Designing a minibinder against sponge SEC22b

The target was vesicle-trafficking protein SEC22b-like isoform X6 from the sponge Halichondria panicea, possibly a single domain of it.

Target sequence: MAHLTLIARASDGLPLSSSIVNEESGRDYAEYQPKAKQIFRKQSSVSPPRCSIECDPGRMVFHYILEEGICYLALCDPTYPAKLAFNYLENLHKDFSEQHGNDVHKASRPYHFIEFGLSDKAGKLVDHSRVPEAND

The site centred on an exposed strand, with a proline-rich loop and helices alongside, and the binder was a 93-residue miniprotein.

Starting binder: MKKLKLKNYEDVEIIGDDKVFDFSKKKVIKAMELALDLAKDGDPVKVVYHEEKNGDIERALVIPAIKIEDGKNKFKLPLKVIENYKEYEKKLN

A model of the two together, with the target as the first chain:
Amino acid sequence: MAHLTLIARASDGLPLSSSIVNEESGRDYAEYQPKAKQIFRKQSSVSPPRCSIECDPGRMVFHYILEEGICYLALCDPTYPAKLAFNYLENLHKDFSEQHGNDVHKASRPYHFIEFGLSDKAGKLVDHSRVPEAND
Amino acid sequence: MKKLKLKNYEDVEIIGDDKVFDFSKKKVIKAMELALDLAKDGDPVKVVYHEEKNGDIERALVIPAIKIEDGKNKFKLPLKVIENYKEYEKKLN
Repeated sequence: MAHLTLIARASDGLPLSSSIVNEESGRDYAEYQPKAKQIFRKQSSVSPPRCSIECDPGRMVFHYILEEGICYLALCDPTYPAKLAFNYLENLHKDFSEQHGNDVHKASRPYHFIEFGLSDKAGKLVDHSRVPEAND
Repeated sequence: MKKLKLKNYEDVEIIGDDKVFDFSKKKVIKAMELALDLAKDGDPVKVVYHEEKNGDIERALVIPAIKIEDGKNKFKLPLKVIENYKEYEKKLN
């Protein structure tokens, strides 16, 4: 289950989309947002393209993938399988790249692509993670 | 035993088997810097760098959280290689 999902441009760390659409929806995990921003700002051409970062408090885990200069990051429980989290991020990459890939370098304001609907996609991750089809 | 030079850290000694050095050196250094930068606010951080093979995550390099020791940023970095990450993940559950 992804409690927080963020998409950012790796070159400057600009947030492109978020599963948090207001302050109320972000309250439970607000302490993890600064850590996510640190991860975005540290991305470079030598960054590992797939990484899991376990953080206190609560031993939550950030999973991220880095594809075509875009960082896709999800905050998950430590018991959630990393493979399922990476499958979720890969699917986000496909969808986001198809819808907005050509426009990423034009974004100048944070959350330019908030209409991508990460909050809905994060809910679908829970359903998708229970389908045996992920075995292939 | 091998040593790596990290920005802003005087001595980093790698503790682990030789398979640590089968990973891309630049990516390993970057993963360690991510771990150390996040840990600087006092919270422990553990980073797992995943290596893909044929579209699957086959191996992982685990970089445990460490406190930077007093003065000079000296520490020993115990790196662990997980050769079958799928099986390792099952054992955690």

Binder K46, V48 and H50, in strand 3, paired backbone to backbone with target E54, S52 and R50. The binder's helix 2 lay against target Q38, I39, K42 and the V46–P48 loop, while its helix 3 reached target P81 and A82.

All structures and effects were computed, not measured, with each effect judged by comparing predicted interfaces. Every round modified the parent sequence, meaning the best design up to that point.

1. D41→E lengthened an acidic side chain in helix 2 that had no consistent target contact. The variant was predicted to bind far worse, and it could not be placed reliably on the target. The contacts did not explain this sensitivity.

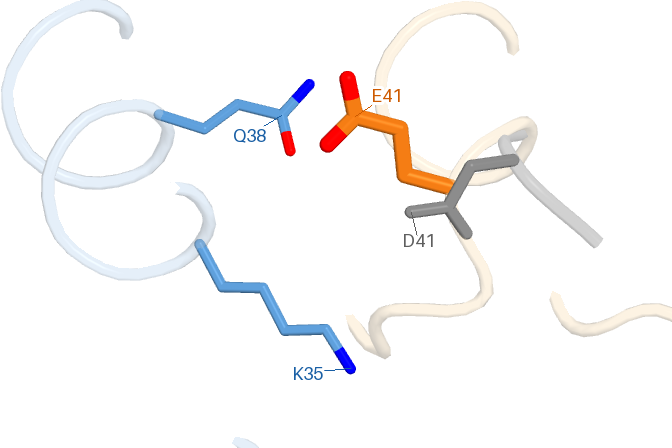
D41→E near target K35 and Q38, with the old side chain gray, the new one orange and target residues blue. The close-ups each come from a single predicted structure, whose polar contacts are dashed; the description keeps to bonds found in a majority of the models.

2. D43→S/K46→S replaced a loop aspartate that grazed target D56 and the strand lysine that formed a salt bridge with target E54. The predicted effect was strongly negative, with no dependable binding mode. Losing the charge pair may have contributed, but the two substitutions were not separated.

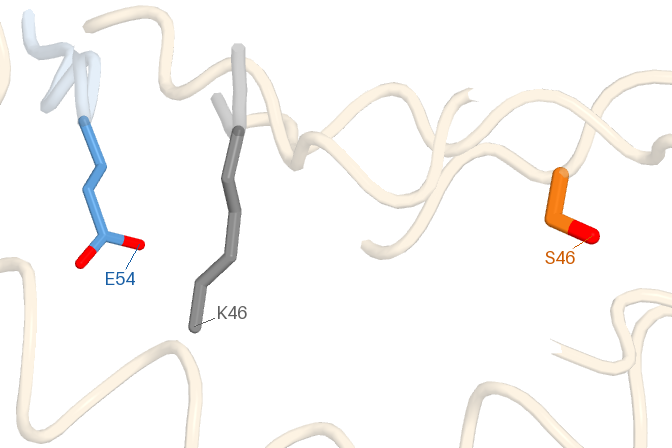
K46→S beside target E54, overlaid on the parent's pose.

3. K86→W put a large aromatic ring in helix 3, where the lysine had no lasting contact with the target. This was predicted to be highly deleterious. No convincing complex emerged, perhaps because tryptophan was too bulky for the space beside the target.

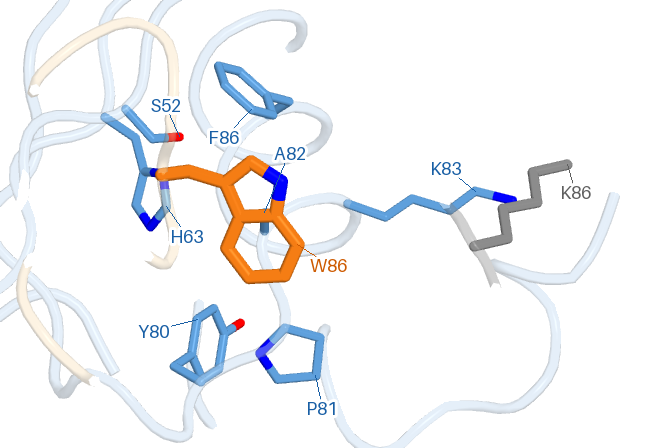
K86→W near target A82, K83 and F86, overlaid on the parent's pose.

4. L34→R/V48→A changed a helix 2 leucine resting against target K42 and the strand valine paired with target S52. Predicted binding was much worse, and the binder's placement became uncertain. Arginine could have repelled target K42, and alanine favors strands less than valine does, so either might have been responsible.

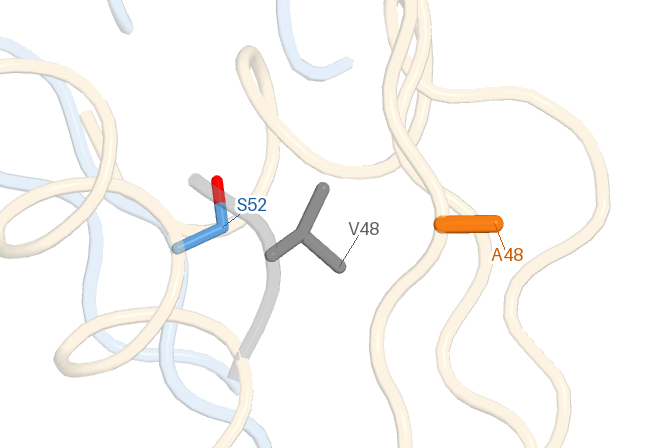
V48→A beside target S52, overlaid on the parent's pose.

5. K30→I removed a helix 2 lysine that hydrogen-bonded to the backbone of target K42 and lay along target V46, S47 and P48. The predicted effect was strongly negative, leaving no well-defined complex. The branched isoleucine probably lacked the reach and polar tip that suited this position.

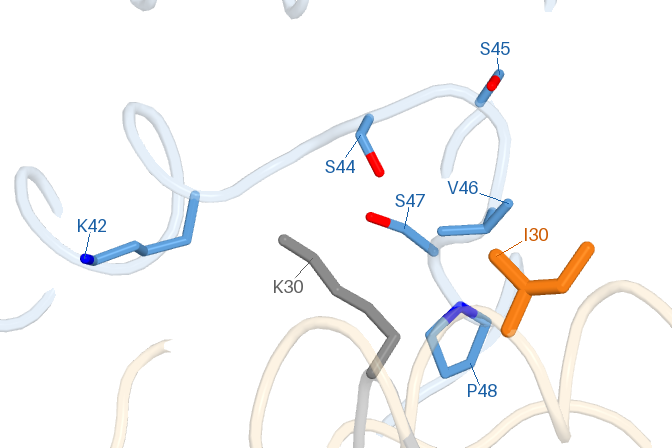
K30→I near target K42 and V46–P48, overlaid on the parent's pose.

6. A31→W enlarged a helix 2 residue that only brushed target P48. The variant was predicted to bind better and became the parent sequence. The tryptophan lay against target S47 and P48 and hydrogen-bonded to the backbone of target V46. Elsewhere, binder G55 gained a backbone hydrogen bond to target K83. Aromatic rings fit well against proline, which plausibly helped in this pose.

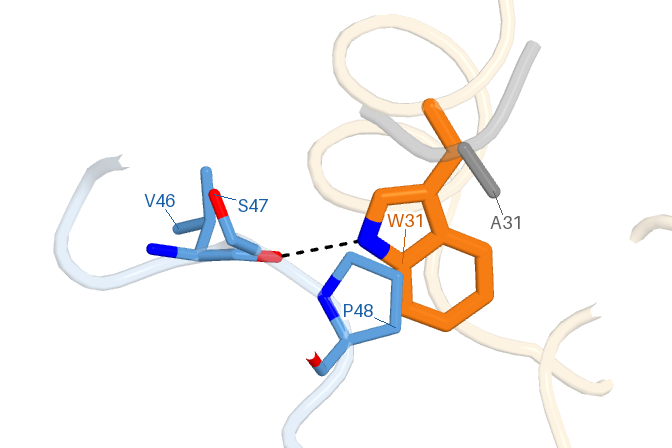
A31→W beside target V46, S47 and P48.

7. P44→I replaced a loop proline in light contact with target E54, C55 and D56. It was predicted to be deleterious. Isoleucine nestled against target I53 and C55, and binder D37 and D43 gained salt bridges, but binder L38 and V48 lost their packing against target I53 and S52. The local gain apparently came at the expense of the central fit.

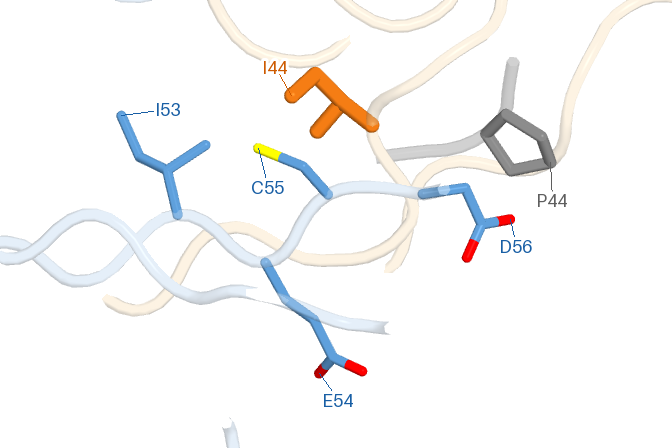
P44→I beside target I53 through D56.

8. K27→W/Y49→D altered a helix 2 lysine touching target V46 and a strand tyrosine covering target P48 and P49. The pair was predicted to bind far worse, and no trustworthy arrangement was found. Aspartate would be a poor partner for two nonpolar proline rings, although the added tryptophan could also have interfered.

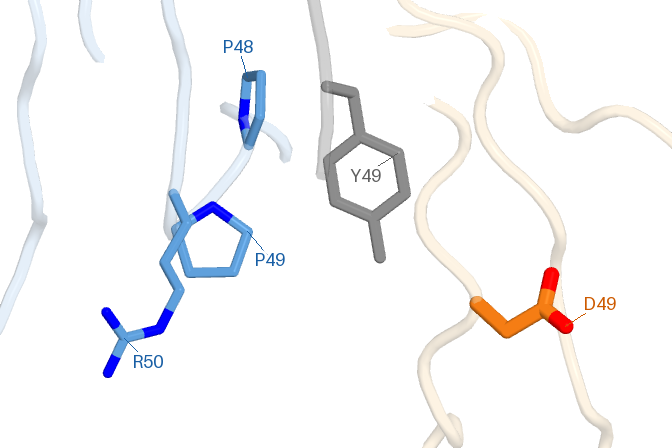
Y49→D near target P48, P49 and R50, overlaid on the parent's pose.

9. D43→G removed the loop side chain that now rested against target D56. A large negative effect was predicted, and the binding mode was unresolved. Glycine may have loosened the connection between helix 2 and strand 3.

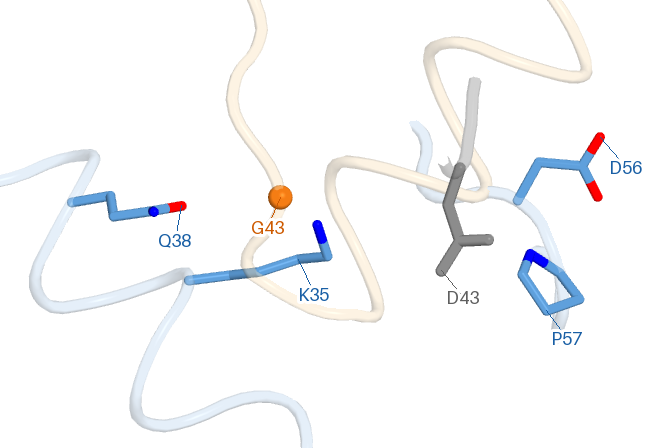
D43→G near target K35 and D56, overlaid on the parent's pose.

10. K46→R/E52→Q changed the strand lysine paired with target E54 and a loop glutamate salt-bridged to target R50. The combination was predicted to be highly deleterious, with no reliable placement. Arginine kept its position's charge whereas glutamine did not, which suggested the lost bridge as a cause without isolating it.

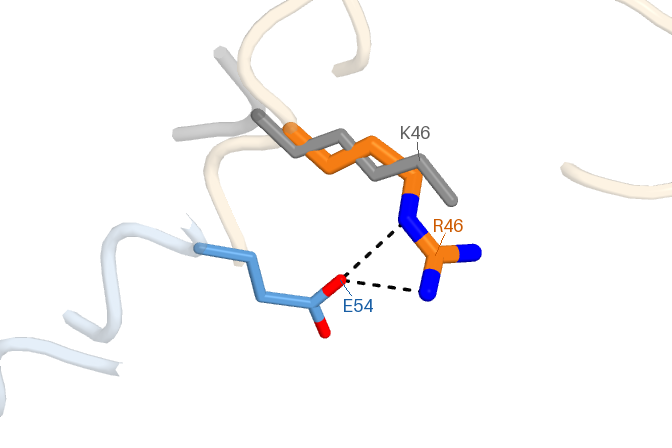
K46→R beside target E54.

11. E52→N exchanged that same partner of target R50 for a shorter, neutral amide. This variant was predicted to bind much worse and had no clear pose. Both replacements at this position removed the charge, consistent with this parent depending on an acid near the target arginine.

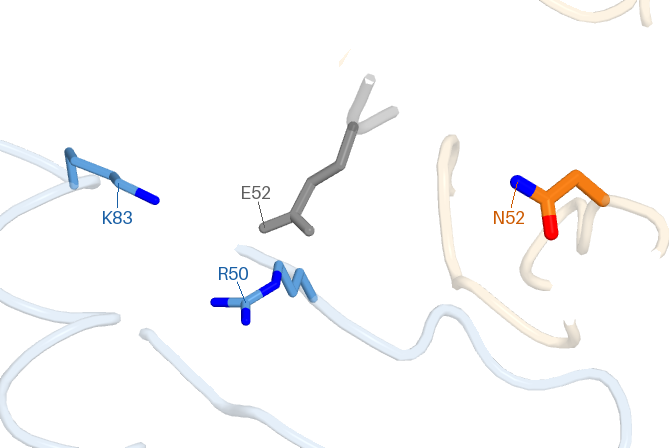
E52→N near target R50 and K83, overlaid on the parent's pose.

12. Y85→V shrank a helix 3 tyrosine that skimmed target A82. The predicted effect was strongly negative. Valine made no persistent target contact, the binder shifted, and binder G55 lost its hydrogen bond to target K83. The tyrosine may have helped position helix 3, a role ill suited to a small, β-branched residue.

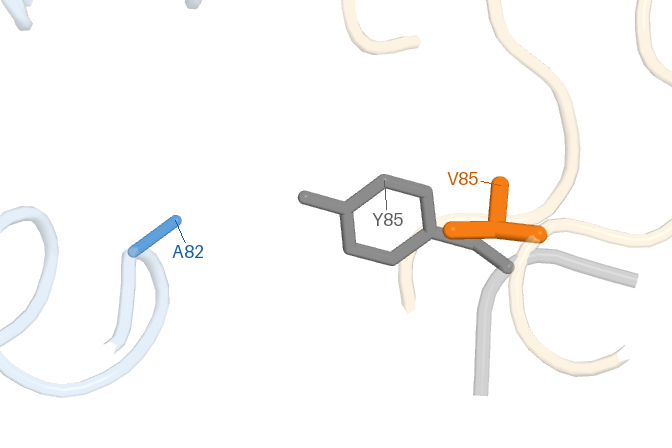
Y85→V near target A82.

13. D43→K reversed the charge of the loop residue touching target D56. Far worse binding was predicted, without a credible complex. Simple electrostatics would have favored lysine beside that acid, so the aspartate perhaps mattered for the shape of the binder's own loop.

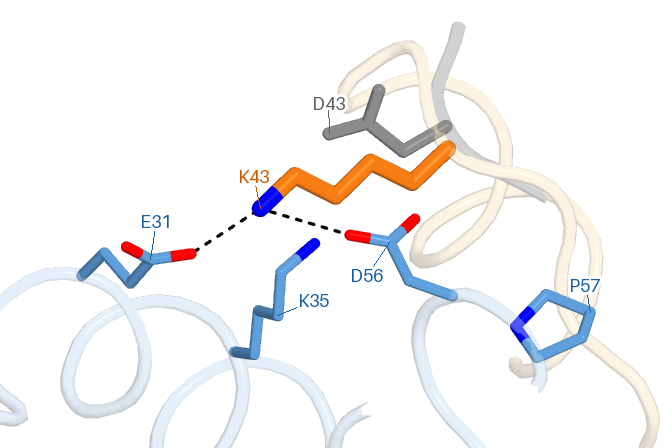
D43→K near target E31, K35, D56 and P57.

14. K26→Y/K27→Y replaced two helix 2 lysines next to target V46, the first in marginal contact and the second in closer contact. Together they were predicted to be highly deleterious, and the binder's position was left in doubt. Two rings may have crowded the target loop.

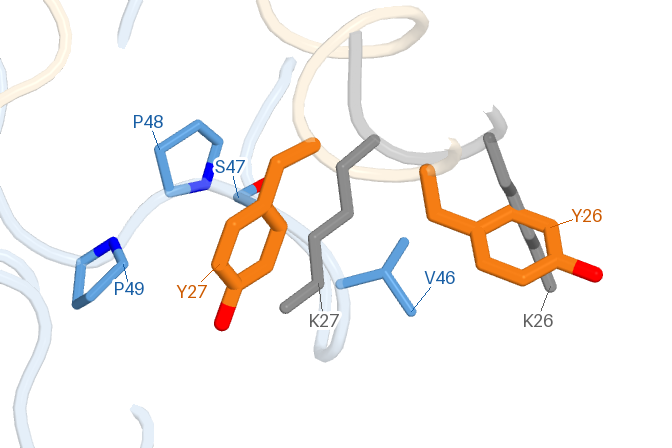
K26→Y/K27→Y beside target V46 through P49.

15. G55→Y/K86→E changed the loop glycine whose backbone bonded to target K83 and a helix 3 lysine with no regular target partner. The predicted effect was positive, and both substitutions entered the parent sequence. In a shifted pose, the tyrosine touched target R50, K83, F86 and E90, hydrogen-bonding to the arginine and glutamate, while binder K46 lost its backbone pairing with target E54. Binder E86 made no stable contact. The tyrosine's added surface offered one explanation, but the charge reversal near target K83 could also have helped.

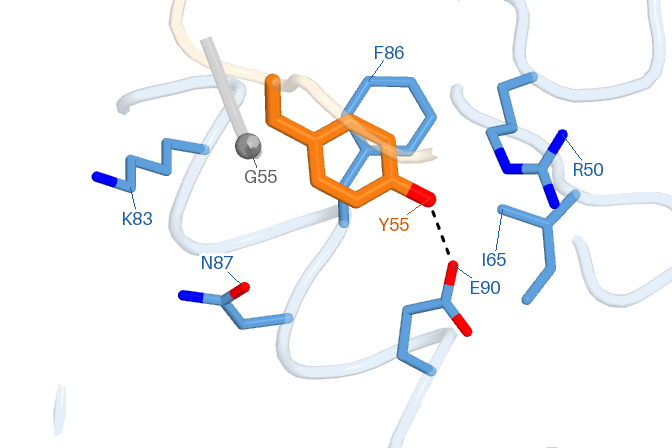
G55→Y among target R50, K83, F86 and E90, with the earlier binder overlaid on the new pose.

16. K46→H/V48→G altered two strand residues, the lysine now only grazing target S52–E54 and the valine still paired with target S52. The variant was predicted to bind far worse and could not be positioned with confidence. Glycine can form the same backbone bonds, but its flexibility may have weakened the strand; the histidine's share was unknown.

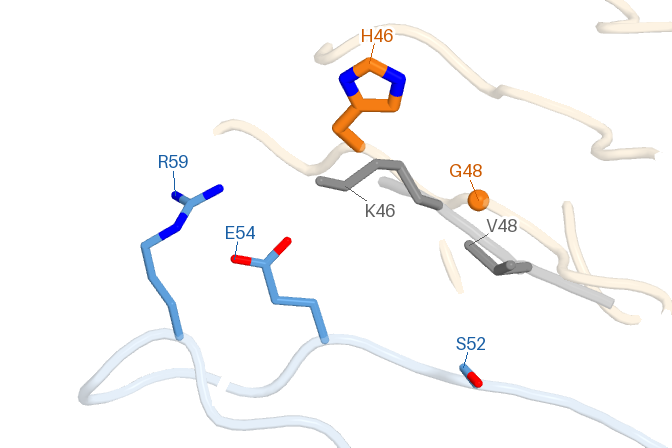
K46→H/V48→G near target S52, E54 and R59, overlaid on the parent's pose.

17. K30→N shortened the helix 2 lysine lying against target V46. It was predicted to be strongly deleterious. Asparagine hydrogen-bonded to target S44 and the binder moved, restoring the pairing of its K46 with target E54 but breaking hydrogen bonds from its W31 and E33. Together with round 5, this suggested that lysine's long, flexible side chain mattered here.

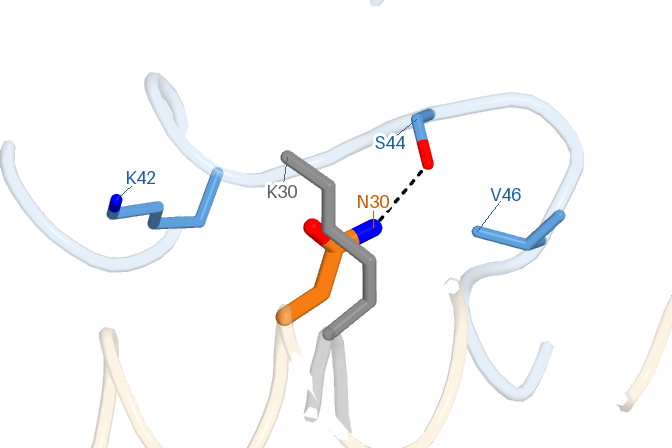
K30→N near target K42, S44 and V46.

18. W31→A removed the tryptophan that covered target S47 and P48 and bonded to the backbone of target V46. The variant was predicted to bind better and became the parent sequence. Alanine made only slight contact with target P48, but the pose shifted, bringing binder K27 against target P48 and P49 and binder K30 against target S47. The value of the large ring apparently depended on the rest of the binder, which had changed in round 15.

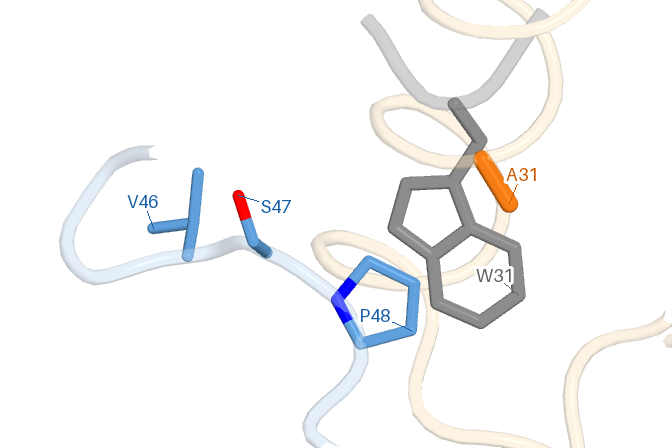
W31→A beside target V46, S47 and P48.

19. L38→E/D43→H replaced a helix 2 leucine seated against target Q38, I39 and I53 and the loop aspartate that brushed target D56. The predicted effect was strongly negative. Glutamate formed a salt bridge with target K35 and histidine hydrogen-bonded to target D56, while binder K46 lost its salt bridge to target E54. These polar gains probably could not offset losing the hydrophobic leucine, the aspartate, or both.

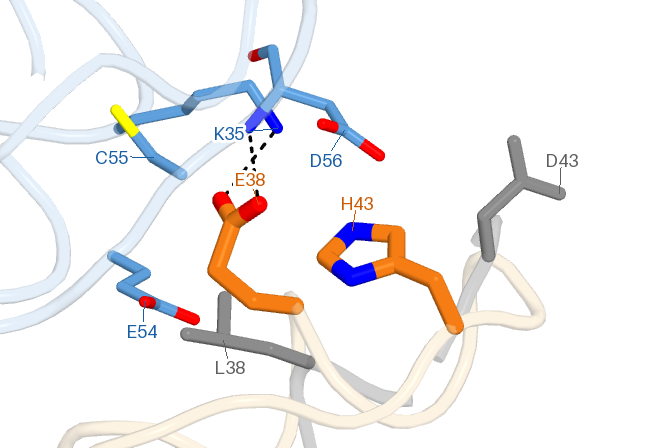
L38→E/D43→H near target K35 and E54–D56, with the earlier binder overlaid on the new pose.

The best design came from round 18 and was predicted to bind far better than the start. With position 31 back to alanine, it differed only by G55→Y/K86→E.

Final binder: MKKLKLKNYEDVEIIGDDKVFDFSKKKVIKAMELALDLAKDGDPVKVVYHEEKNYDIERALVIPAIKIEDGKNKFKLPLKVIENYEEYEKKLN

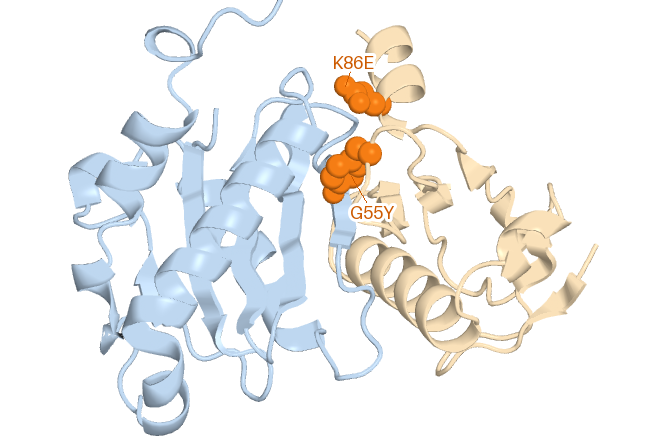
The final complex, with the target pale blue, the binder pale orange and the side chains of G55→Y/K86→E as orange spheres.

For this target, the predictions favored a binder strand, carrying K46, V48 and H50, paired with target R50–E54, with lysine opposite the glutamate and a strand-forming valine in the middle. Around it they favored hydrophobic binder L38 and V47 against target I53, binder L34 along target K42, and an aromatic Y49 and long K27 and K30 side chains over the target's proline-rich loop. Binder Y55 and E86 were favored as a pair: in the final model, the tyrosine lay against target R50 and the glutamate formed a salt bridge with target K83, while binder E89 held target P81 and A82. Alongside that pair, alanine was preferred to tryptophan at binder position 31.

The predictions disfavored variants that trimmed binder V48, put charge at its L34, L38 or Y49, placed tryptophan at position 86, or neutralized its E52 while that residue bridged to target R50. They also favored keeping binder D41, D43, P44 and Y85, even though these touched the target little or not at all.